# Editing an antibody Fv against a dinitrogenase cofactor biosynthesis domain protein

The target was a bacterial dinitrogenase iron-molybdenum cofactor biosynthesis domain-containing protein. Its site spanned the end of a helix, the loop that followed, and neighbouring strands and loops.

Target sequence: MKIVIISKAEYVAPRFDLATEVTIYSVISGRTKGEPRTVLLPGPSGDDLCGLILKEDANMIVCGGIEEEHYQYLVWKKIKVVDRVIGKTADVLSLALAGNLQAGAIVRGEVDGGSEK

Starting Fv: VH: DVQLQESGPSLVKPSQTLSLTCSVTGDSIDNHYWSWIRKFPGNRLEYMGFVNDIGMIFYNPSLKSRISITRDTSKNQYYLDLNSVTTEDTATYYCANNNSPYWGQGTLVTVSA VL: DIVLTQSPATLSVTPGNSVSLSCRASQSVSTYLHWYQQKSHESPRLLIKYASTRLSGIPSRFSGSGSGTDFTLSINSVETEDFGMYFCQQVKELPRTFGGGTKLEIK

In silico complex, binder last:
């Protein structure tokens, strides 16, 4: 299984159509296998980003805001889209693996005394 | 409304495979995370694993690769196979969806010679 | 695995009195904690999701609070139908784990 986070450094990118970076996670039995792979686009293009997602055989993507055309295209291609997500990629990934990441999620880091991720 | 129901044998011999079916009505298994949970004698609950709408699976490492969870979307069913059972696998087995008010009624499976 | 410790193991209460049940996690689970009720011969019933969100149809006498490692389920003015087992479940990390339970019984 592959989960693709549309990323900007350590965070989910705010806008799909402006993103130039994805982070690709290979997942086996609820855990990532190996190190995540980062892929860069030459420039922002929602169409090119959809093409990359398909080429990587993504099963699921996590992103921020996404235009309806690209959302519907990815869903038609049987890719699960969890959109309007705000947060650090590590925290967002952990919740996705646990089955607790939903569209519109605002994922906050821990404050004081907790393990931050 | 959504209903889940477990079915399968109530008695299984040691070393055999425990096989259970969860039948889902009122929703499609393509839309959610569908899990197996068991309750041992003495009220200890264990989350066994799930299968979800994109075919992602999780198995609790405590089950040491003895577990398989599969689905059949044409029948709206998902399944538990637990290999090489021992008397320590005697429990009430539940199917449930993720974060859910919807649990099956539970089925007691006894592992005994 | 994240260990959840529930206390007390048994809580005896006279109907009409209020109680609080504790769940403590071995590491932070943020607000990703659920509370279940299980009566004899029934399936677990989800009462509170995500620490404090009461499900539709759950009486308002049930409430949840806490974040991080310390969580509380409160039942104001316990009714006879409330007796049974109560479990917490963390849902932040796999495997999901349950607490050992608190038995709420008539005093």
């Amino acid at each position: 299984m592959k989960i693709v986070i549309i990323s900007k450094a350590e965070y989910v990118a705010p806008r799909f159509d402006l993103a130039t970076e994805v982070t690709i996670y290979s997942v086996i039995s609820g855990r990532t296998k190996g190190e995540p792979r980062t892929v860069l686009l030459p420039g922002p293009s929602g169409d090119d980003l959809c093409g990359l997602i398909l080429k990587e055989d993504a099963n699921m993507i996590v992103c921020g805001g996404i235009e309806e055309e690209h959302y519907q295209y990815l869903v038609w291609k049987k890719i699960k889209v969890v959109d309007r997500v705000i947060g650090k990629t590590a925290d967002v990934l952990s919740l996705a693996l646990a089955g607790n990441l939903q569209a519109g999620a605002i994922v906050r880091g821990e404050v004081d005394g907790g393990s931050e991720k | 409304d959504v209903q889940l129901q477990e079915s399968g044998p109530s008695l299984v011999k040691p070393s055999q495979t425990l096989s259970l079916t969860c039948s889902v009505t009122g929703d499609s298994i393509d839309n959610h995370y569908w899990s197996w949970i068991r309750k041992f004698p003495g009220n200890r609950l264990e989350y066994m694993g799930f299968v979800n709408d994109i075919g992602m699976i999780f198995y609790n490492p405590s089950l040491k690769s003895r577990i398989s969870i599969t689905r059949d979307t044409s029948k709206n069913q998902y399944y538990l196979d637990l290999n090489s059972v021992t008397t320590e696998d005697t429990a009430t087995y539940y199917c449930a969806n993720n974060n859910s008010p919807y649990w099956g009624q539970g089925t007691l499976v006894t592992v005994s010679a | 695995d994240i260990v959840l410790t529930q206390s007390p193991a048994t809580l005896s209460v006279t109907p009409g009195n209020s109680v609080s049940l504790s769940c403590r996690a071995s590491q932070s689970v943020s607000t990703y904690l659920h509370w279940y009720q299980q009566k004899s011969h029934e399936s677990p019933r989800l009462l509170i999701k995500y620490a404090s969100t009461r499900l539709s149809g759950i009486p308002s006498r049930f409430s949840g609070s806490g974040s991080g490692t310390d969580f509380t389920l409160s039942i104001n003015s316990v009714e006879t139908e409330d007796f049974g087992m109560y479990f917490c479940q963390q849902v932040k990390e796999l495997p999901r784990t349950f607490g050992g339970g608190t038995k709420l019984e008539i005093k």

Every verdict on binding came from scoring a predicted interface, so neither structures nor outcomes were measured. Numbering ran sequentially along each chain, without an antibody scheme. Antibody residues are marked heavy or light, and all others belong to the target.

## Light Tyr32Arg

Light Tyr32Arg was predicted to weaken binding greatly. The tyrosine, in CDR-L1, had rested against target Leu95, whereas the arginine design could not be placed reliably. A flexible, charged side chain was probably a poor substitute for a ring beside that leucine. The starting Fv remained the working design.

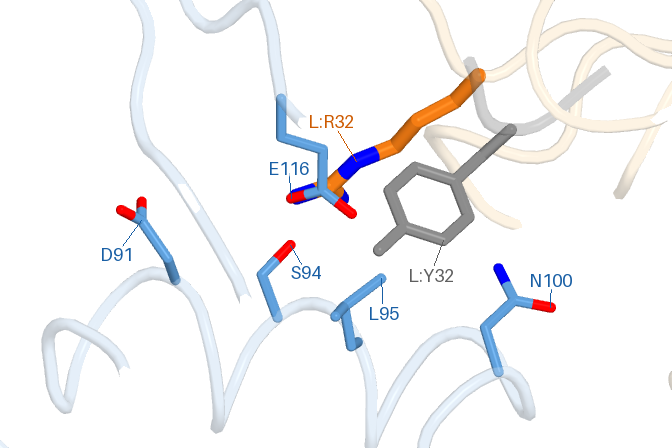
Light Tyr32Arg near target Leu95 and Asn100, with the old side chain gray, the new one orange and target residues blue. Dashes in these pictures mark polar contacts in a single prediction; the discussion ignores those that don't recur across predictions.

## Heavy Ile57Tyr and light Ser30His

Together, heavy Ile57Tyr and light Ser30His left predicted binding about the same. Both original residues had only grazed the target. The tyrosine now met Ser29 and formed a backbone hydrogen bond with Gly30, while the histidine touched Glu110 and bonded to the Gly109 backbone. Losses elsewhere, including the bond from heavy Tyr33 to Ala96, may have offset these gains. Neither edit was kept.

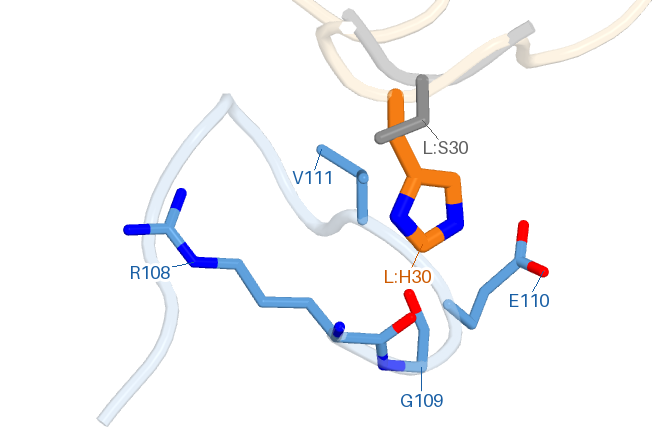
Light Ser30His beside target Gly109 and Glu110.

## Heavy Tyr59Ser and light Thr31Ile

The design with heavy Tyr59Ser and light Thr31Ile was a better predicted binder and became the working design. The contacts did not explain why. Heavy position 59, in CDR-H2, lost its backbone hydrogen bond to target Ser29, and light position 31 had no consistent contact before or after.

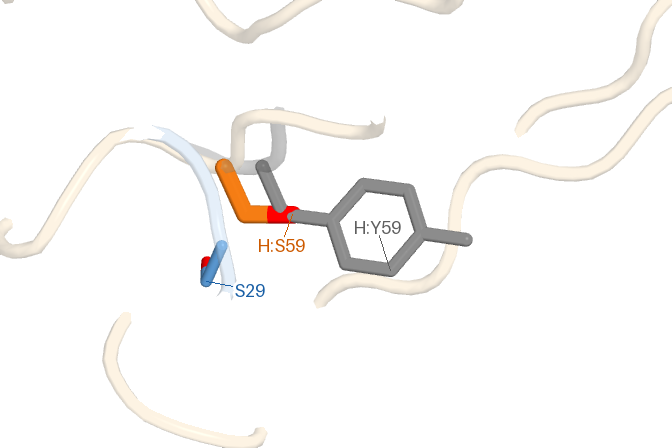
Heavy Tyr59Ser beside target Ser29.

## Heavy Phe50Tyr and light Val91Leu

Predicted binding hardly moved with heavy Phe50Tyr and light Val91Leu, and both were dropped. The tyrosine turned a glancing contact with target Leu97 into a hydrogen bond to its backbone, and the leucine held Asn100 as valine had. However, heavy Asn99 lost its bond to Asn100, one of several changes that may have cancelled the gain.

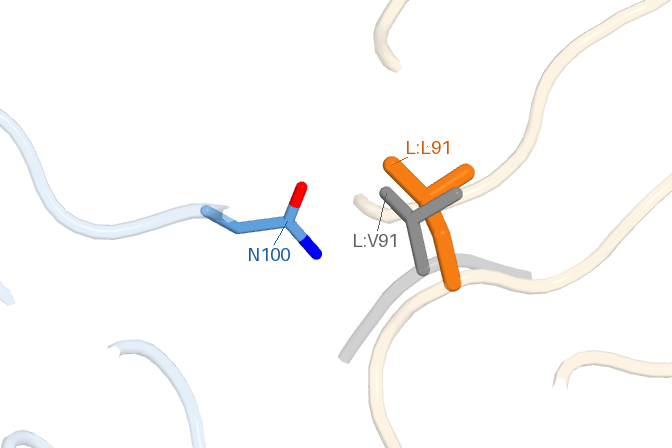
Light Val91Leu beside target Asn100.

## Light Val91Trp

With light Val91Trp, the Fv was expected to be a much weaker binder. The CDR-L3 valine had lain against target Asn100 and bonded to it through its own backbone; tryptophan gave no trustworthy model of the complex. Since leucine had been accommodated, the double ring probably exceeded the available space. Valine stayed.

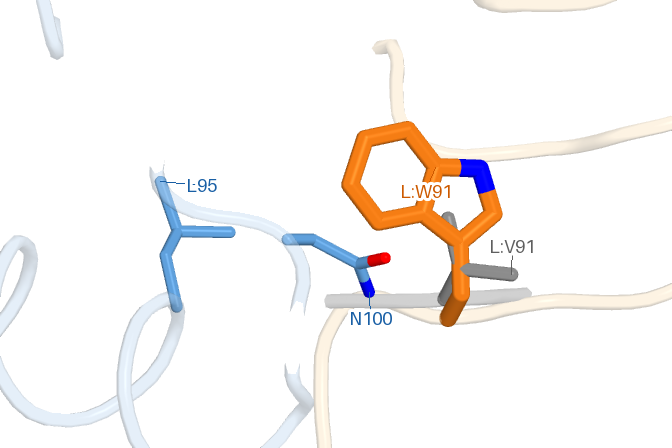
Light Val91Trp with target Leu95 and Asn100.

## Light Leu94Pro

Light Leu94Pro was predicted to strengthen binding and was carried forward. This CDR-L3 position kept its contacts with target Leu97 and Ala98 but exchanged Gly30 for Ser94 on the helix. The Fv shifted, bringing heavy Phe50 onto Leu97, Ala98 and Gly99 at the cost of some other heavy-chain contacts. Compact, rigid proline may have let both chains settle around the helix end.

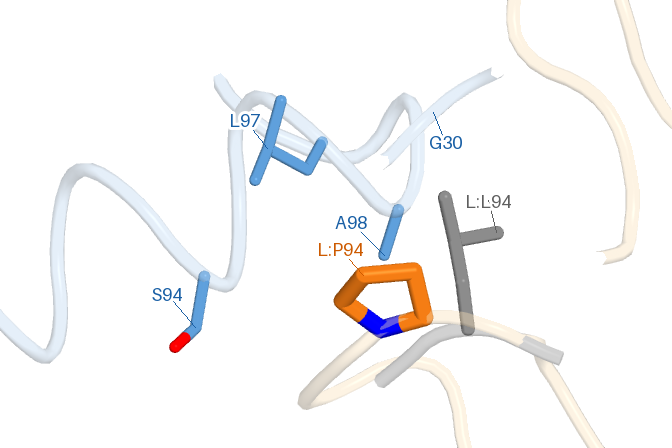
Light Leu94Pro among target Gly30, Ser94, Leu97 and Ala98.

## Heavy Phe50Pro and heavy Asn98Ala

Combining heavy Phe50Pro with heavy Asn98Ala gave a poorer predicted binder, which was set aside. The phenylalanine had covered target Leu97 through Gly99, and the CDR-H3 asparagine had hydrogen-bonded to the Gly99 backbone. Neither smaller replacement kept a steady contact, so either loss could have been responsible.

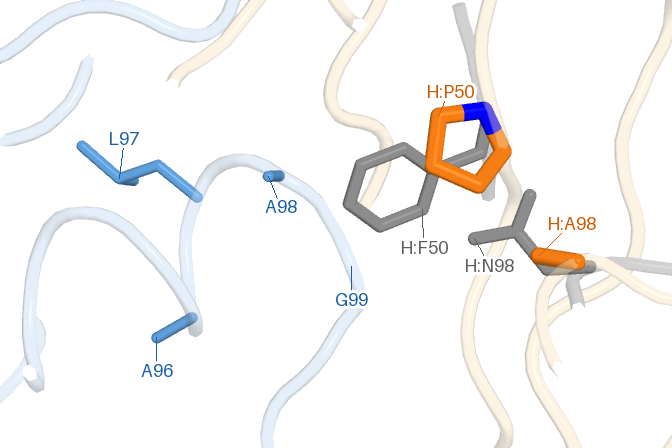
Heavy Phe50Pro and heavy Asn98Ala near target Leu97, Ala98 and Gly99.

## Light Ile31Asn and light Pro94Val

Light Ile31Asn and light Pro94Val were predicted to weaken binding sharply and were discarded. In the working design the isoleucine had come to lean on target Arg108. Asparagine lost that contact, and neighbouring CDR-L1 hydrogen bonds to the Arg108 and Gly109 backbone disappeared. Valine retained only Leu97 of proline's helix contacts. Both edits plausibly contributed.

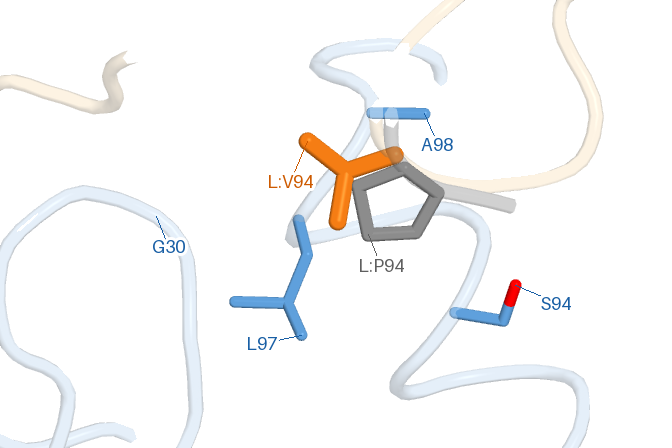
Light Pro94Val near target Ser94, Leu97 and Ala98.

## Light Tyr32Phe

Light Tyr32Phe removed just a hydroxyl, yet produced a far poorer predicted binder. The ring still touched target Leu95 and now met Val107, but its packing and hydrogen bond with Arg108 were gone. Light Ser30 and light Ile31 also lost contacts with that loop, suggesting that the hydroxyl helped anchor CDR-L1. Tyrosine was retained.

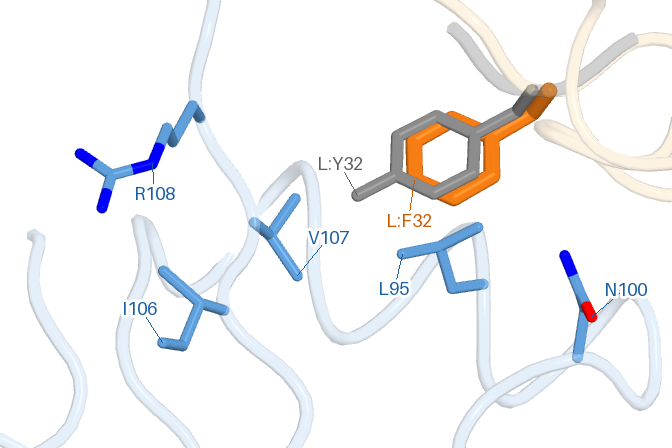
Light Tyr32Phe with target Leu95, Val107 and Arg108.

## Heavy Tyr33Leu and light Ser28Arg

An Fv carrying heavy Tyr33Leu and light Ser28Arg was expected to be a much weaker binder and was not kept. Arginine formed a salt bridge with target Glu110, which serine had only brushed, and leucine preserved the contact with Gly99. However, heavy Phe50 left Leu97, and heavy Met56 left Asn59 and Met60. Removing the CDR-H1 ring may have unsettled this packing, although the edit was not tested alone.

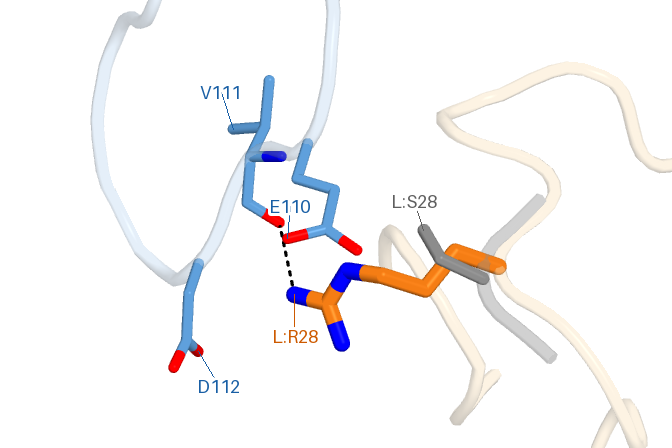
Light Ser28Arg near target Glu110, Val111 and Asp112.

## Light Ser28Lys

Light Ser28Lys made no appreciable difference to predicted binding, so the working design stood. Lysine lay against target Glu110 more fully than serine had, and light Ser30 gained a backbone bond to the same residue. A positive charge here apparently offered little, perhaps because water competed for the glutamate.

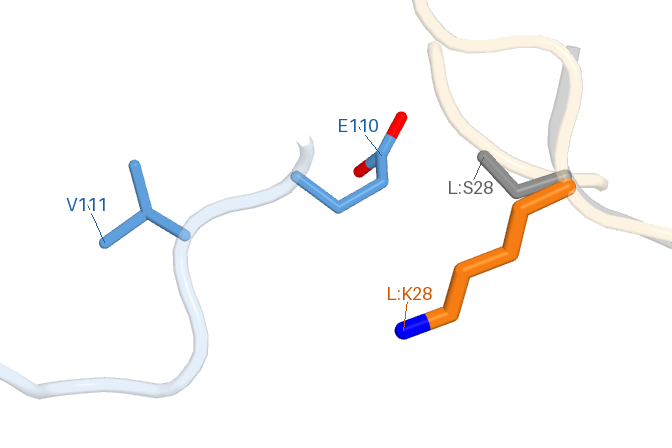
Light Ser28Lys beside target Glu110 and Val111.

## Heavy Ile54Tyr

Heavy Ile54Tyr yielded a better predicted binder and entered the working design. Isoleucine at this CDR-H2 position had touched only target Lys80, while tyrosine extended across Lys78, Ile79 and Lys80. A flat ring with a polar tip probably suited this surface, since lysines offer long hydrocarbon stems beneath their charges.

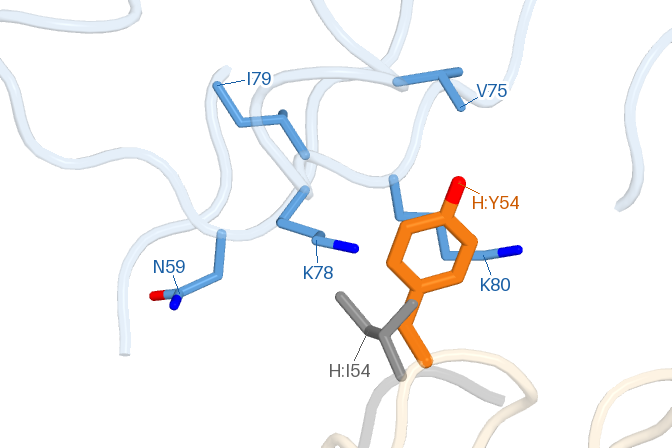
Heavy Ile54Tyr near target Lys78, Ile79 and Lys80.

## Heavy Phe58Trp and light Ile31Asn

Pairing heavy Phe58Trp with light Ile31Asn was predicted to weaken binding severely, and neither was adopted. Phenylalanine had contacted target Met1, Gly30 and Leu97; tryptophan kept only Gly30, suggesting a poor fit against the hydrophobic residues. Asparagine again gave up the Arg108 contact, so the cost could not be assigned to one edit.

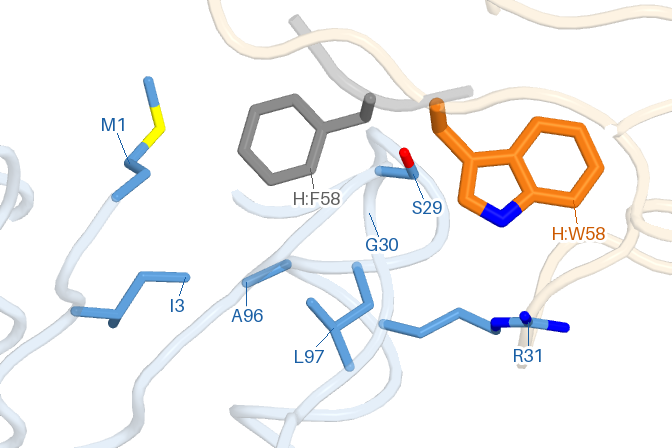
Heavy Phe58Trp among target Met1, Gly30 and Leu97.

## Heavy Asp53Glu and heavy Tyr54Trp

Heavy Asp53Glu with heavy Tyr54Trp made a much poorer predicted binder, leaving the working design unchanged. Glutamate preserved the salt bridge to target Lys80, but tryptophan traded Lys78 and Ile79 for Met60. Heavy Tyr33, heavy Phe50 and light Pro94 also lost contacts. The two larger side chains may have nudged the Fv out of position.

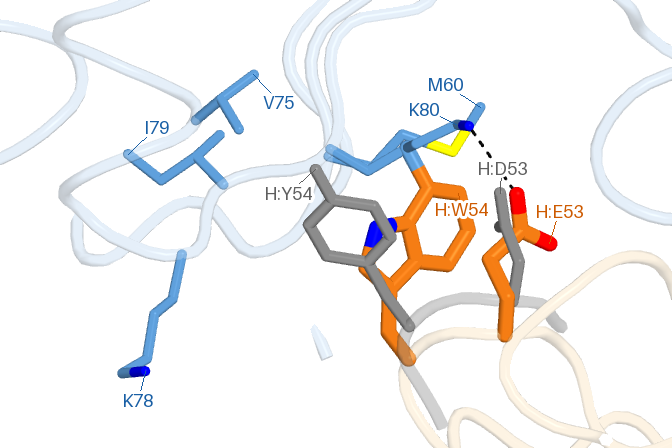
Heavy Asp53Glu and heavy Tyr54Trp near target Met60, Lys78 and Lys80.

## Heavy Ser59Tyr

Restoring the original residue through heavy Ser59Tyr was predicted to weaken binding greatly, so serine stayed. The backbone hydrogen bond to target Ser29 returned, but heavy Tyr33 lost Lys80, heavy Phe50 lost Leu97 and heavy Tyr54 lost Lys78. This lone reversal showed that serine mattered in the working design despite scarcely reaching the target, possibly by leaving room for those rings to seat.

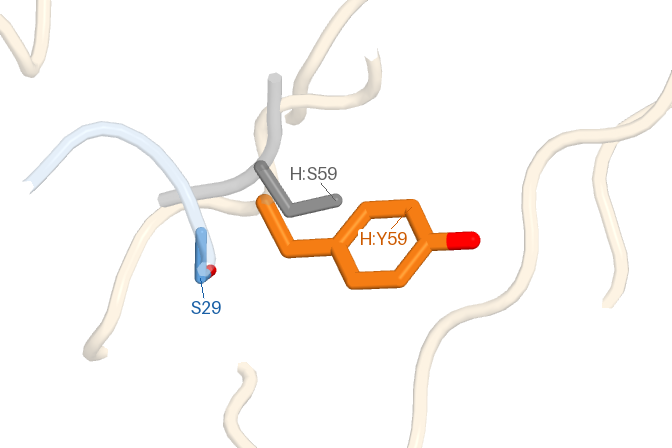
Heavy Ser59Tyr beside target Ser29.

## Heavy Asn99Leu and light Ser30His

After heavy Asn99Leu and light Ser30His, the Fv was expected to be a far weaker binder, and both edits were rejected. Leucine touched target Gln102 instead of hydrogen-bonding to Asn100. Histidine rested on Arg108 and Gly109 but lost serine's bond to the Arg108 backbone. Packing apparently did not replace these polar contacts, though each edit's share was unknown.

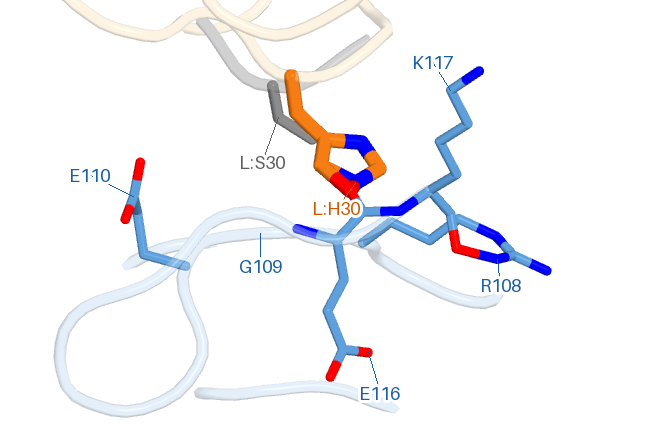
Light Ser30His near target Arg108, Gly109 and Glu110.

## The final design

The best design combined heavy Ile54Tyr, heavy Tyr59Ser, light Thr31Ile and light Leu94Pro. It was a far better predicted binder than the start, with a confidently modelled interface.

Final Fv: VH: DVQLQESGPSLVKPSQTLSLTCSVTGDSIDNHYWSWIRKFPGNRLEYMGFVNDYGMIFSNPSLKSRISITRDTSKNQYYLDLNSVTTEDTATYYCANNNSPYWGQGTLVTVSA VL: DIVLTQSPATLSVTPGNSVSLSCRASQSVSIYLHWYQQKSHESPRLLIKYASTRLSGIPSRFSGSGSGTDFTLSINSVETEDFGMYFCQQVKEPPRTFGGGTKLEIK

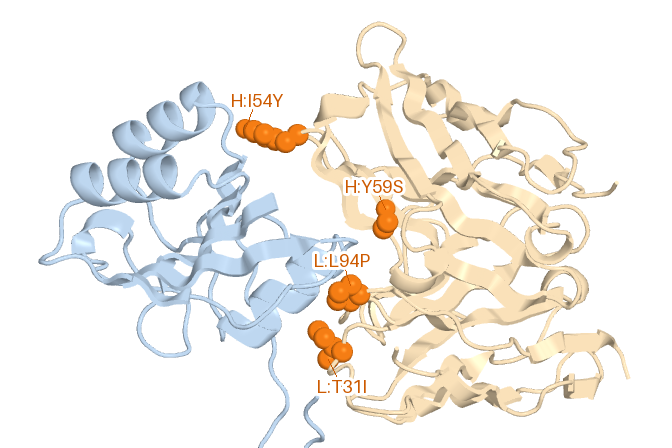
The final complex, with the target pale blue, the Fv pale orange and side chains differing from the start as orange spheres.

## What the predictions favored

At the helix end, the predictions favored close packing around target Leu97 by light Pro94, heavy Phe50 and heavy Phe58. The adjoining stretch, Ala98 to Asn100, suited hydrogen-bonding partners: heavy Asn98, heavy Asn99, light Tyr50 and light Arg96, alongside a modest aliphatic residue at light position 91.

On one flank, they favored heavy Tyr33 and heavy Tyr54 against target Lys80, a salt bridge from heavy Asp53, and small serine at heavy position 59. On the other, light Tyr32 supplied both a ring for Leu95 and a hydroxyl for the Arg108 backbone, supported by light Ser30 and light Ile31.

The models argued against tryptophan at light position 91 and against losing the light Tyr32 hydroxyl. Less certainly, because those edits came in pairs, they also disfavored tryptophan in CDR-H2 and nonpolar replacements for the CDR-H3 asparagines. Positive charge near Glu110 brought no evident benefit, and a new hydrogen bond or salt bridge did not improve predicted binding in designs that lost the heavy Phe50 contact with Leu97.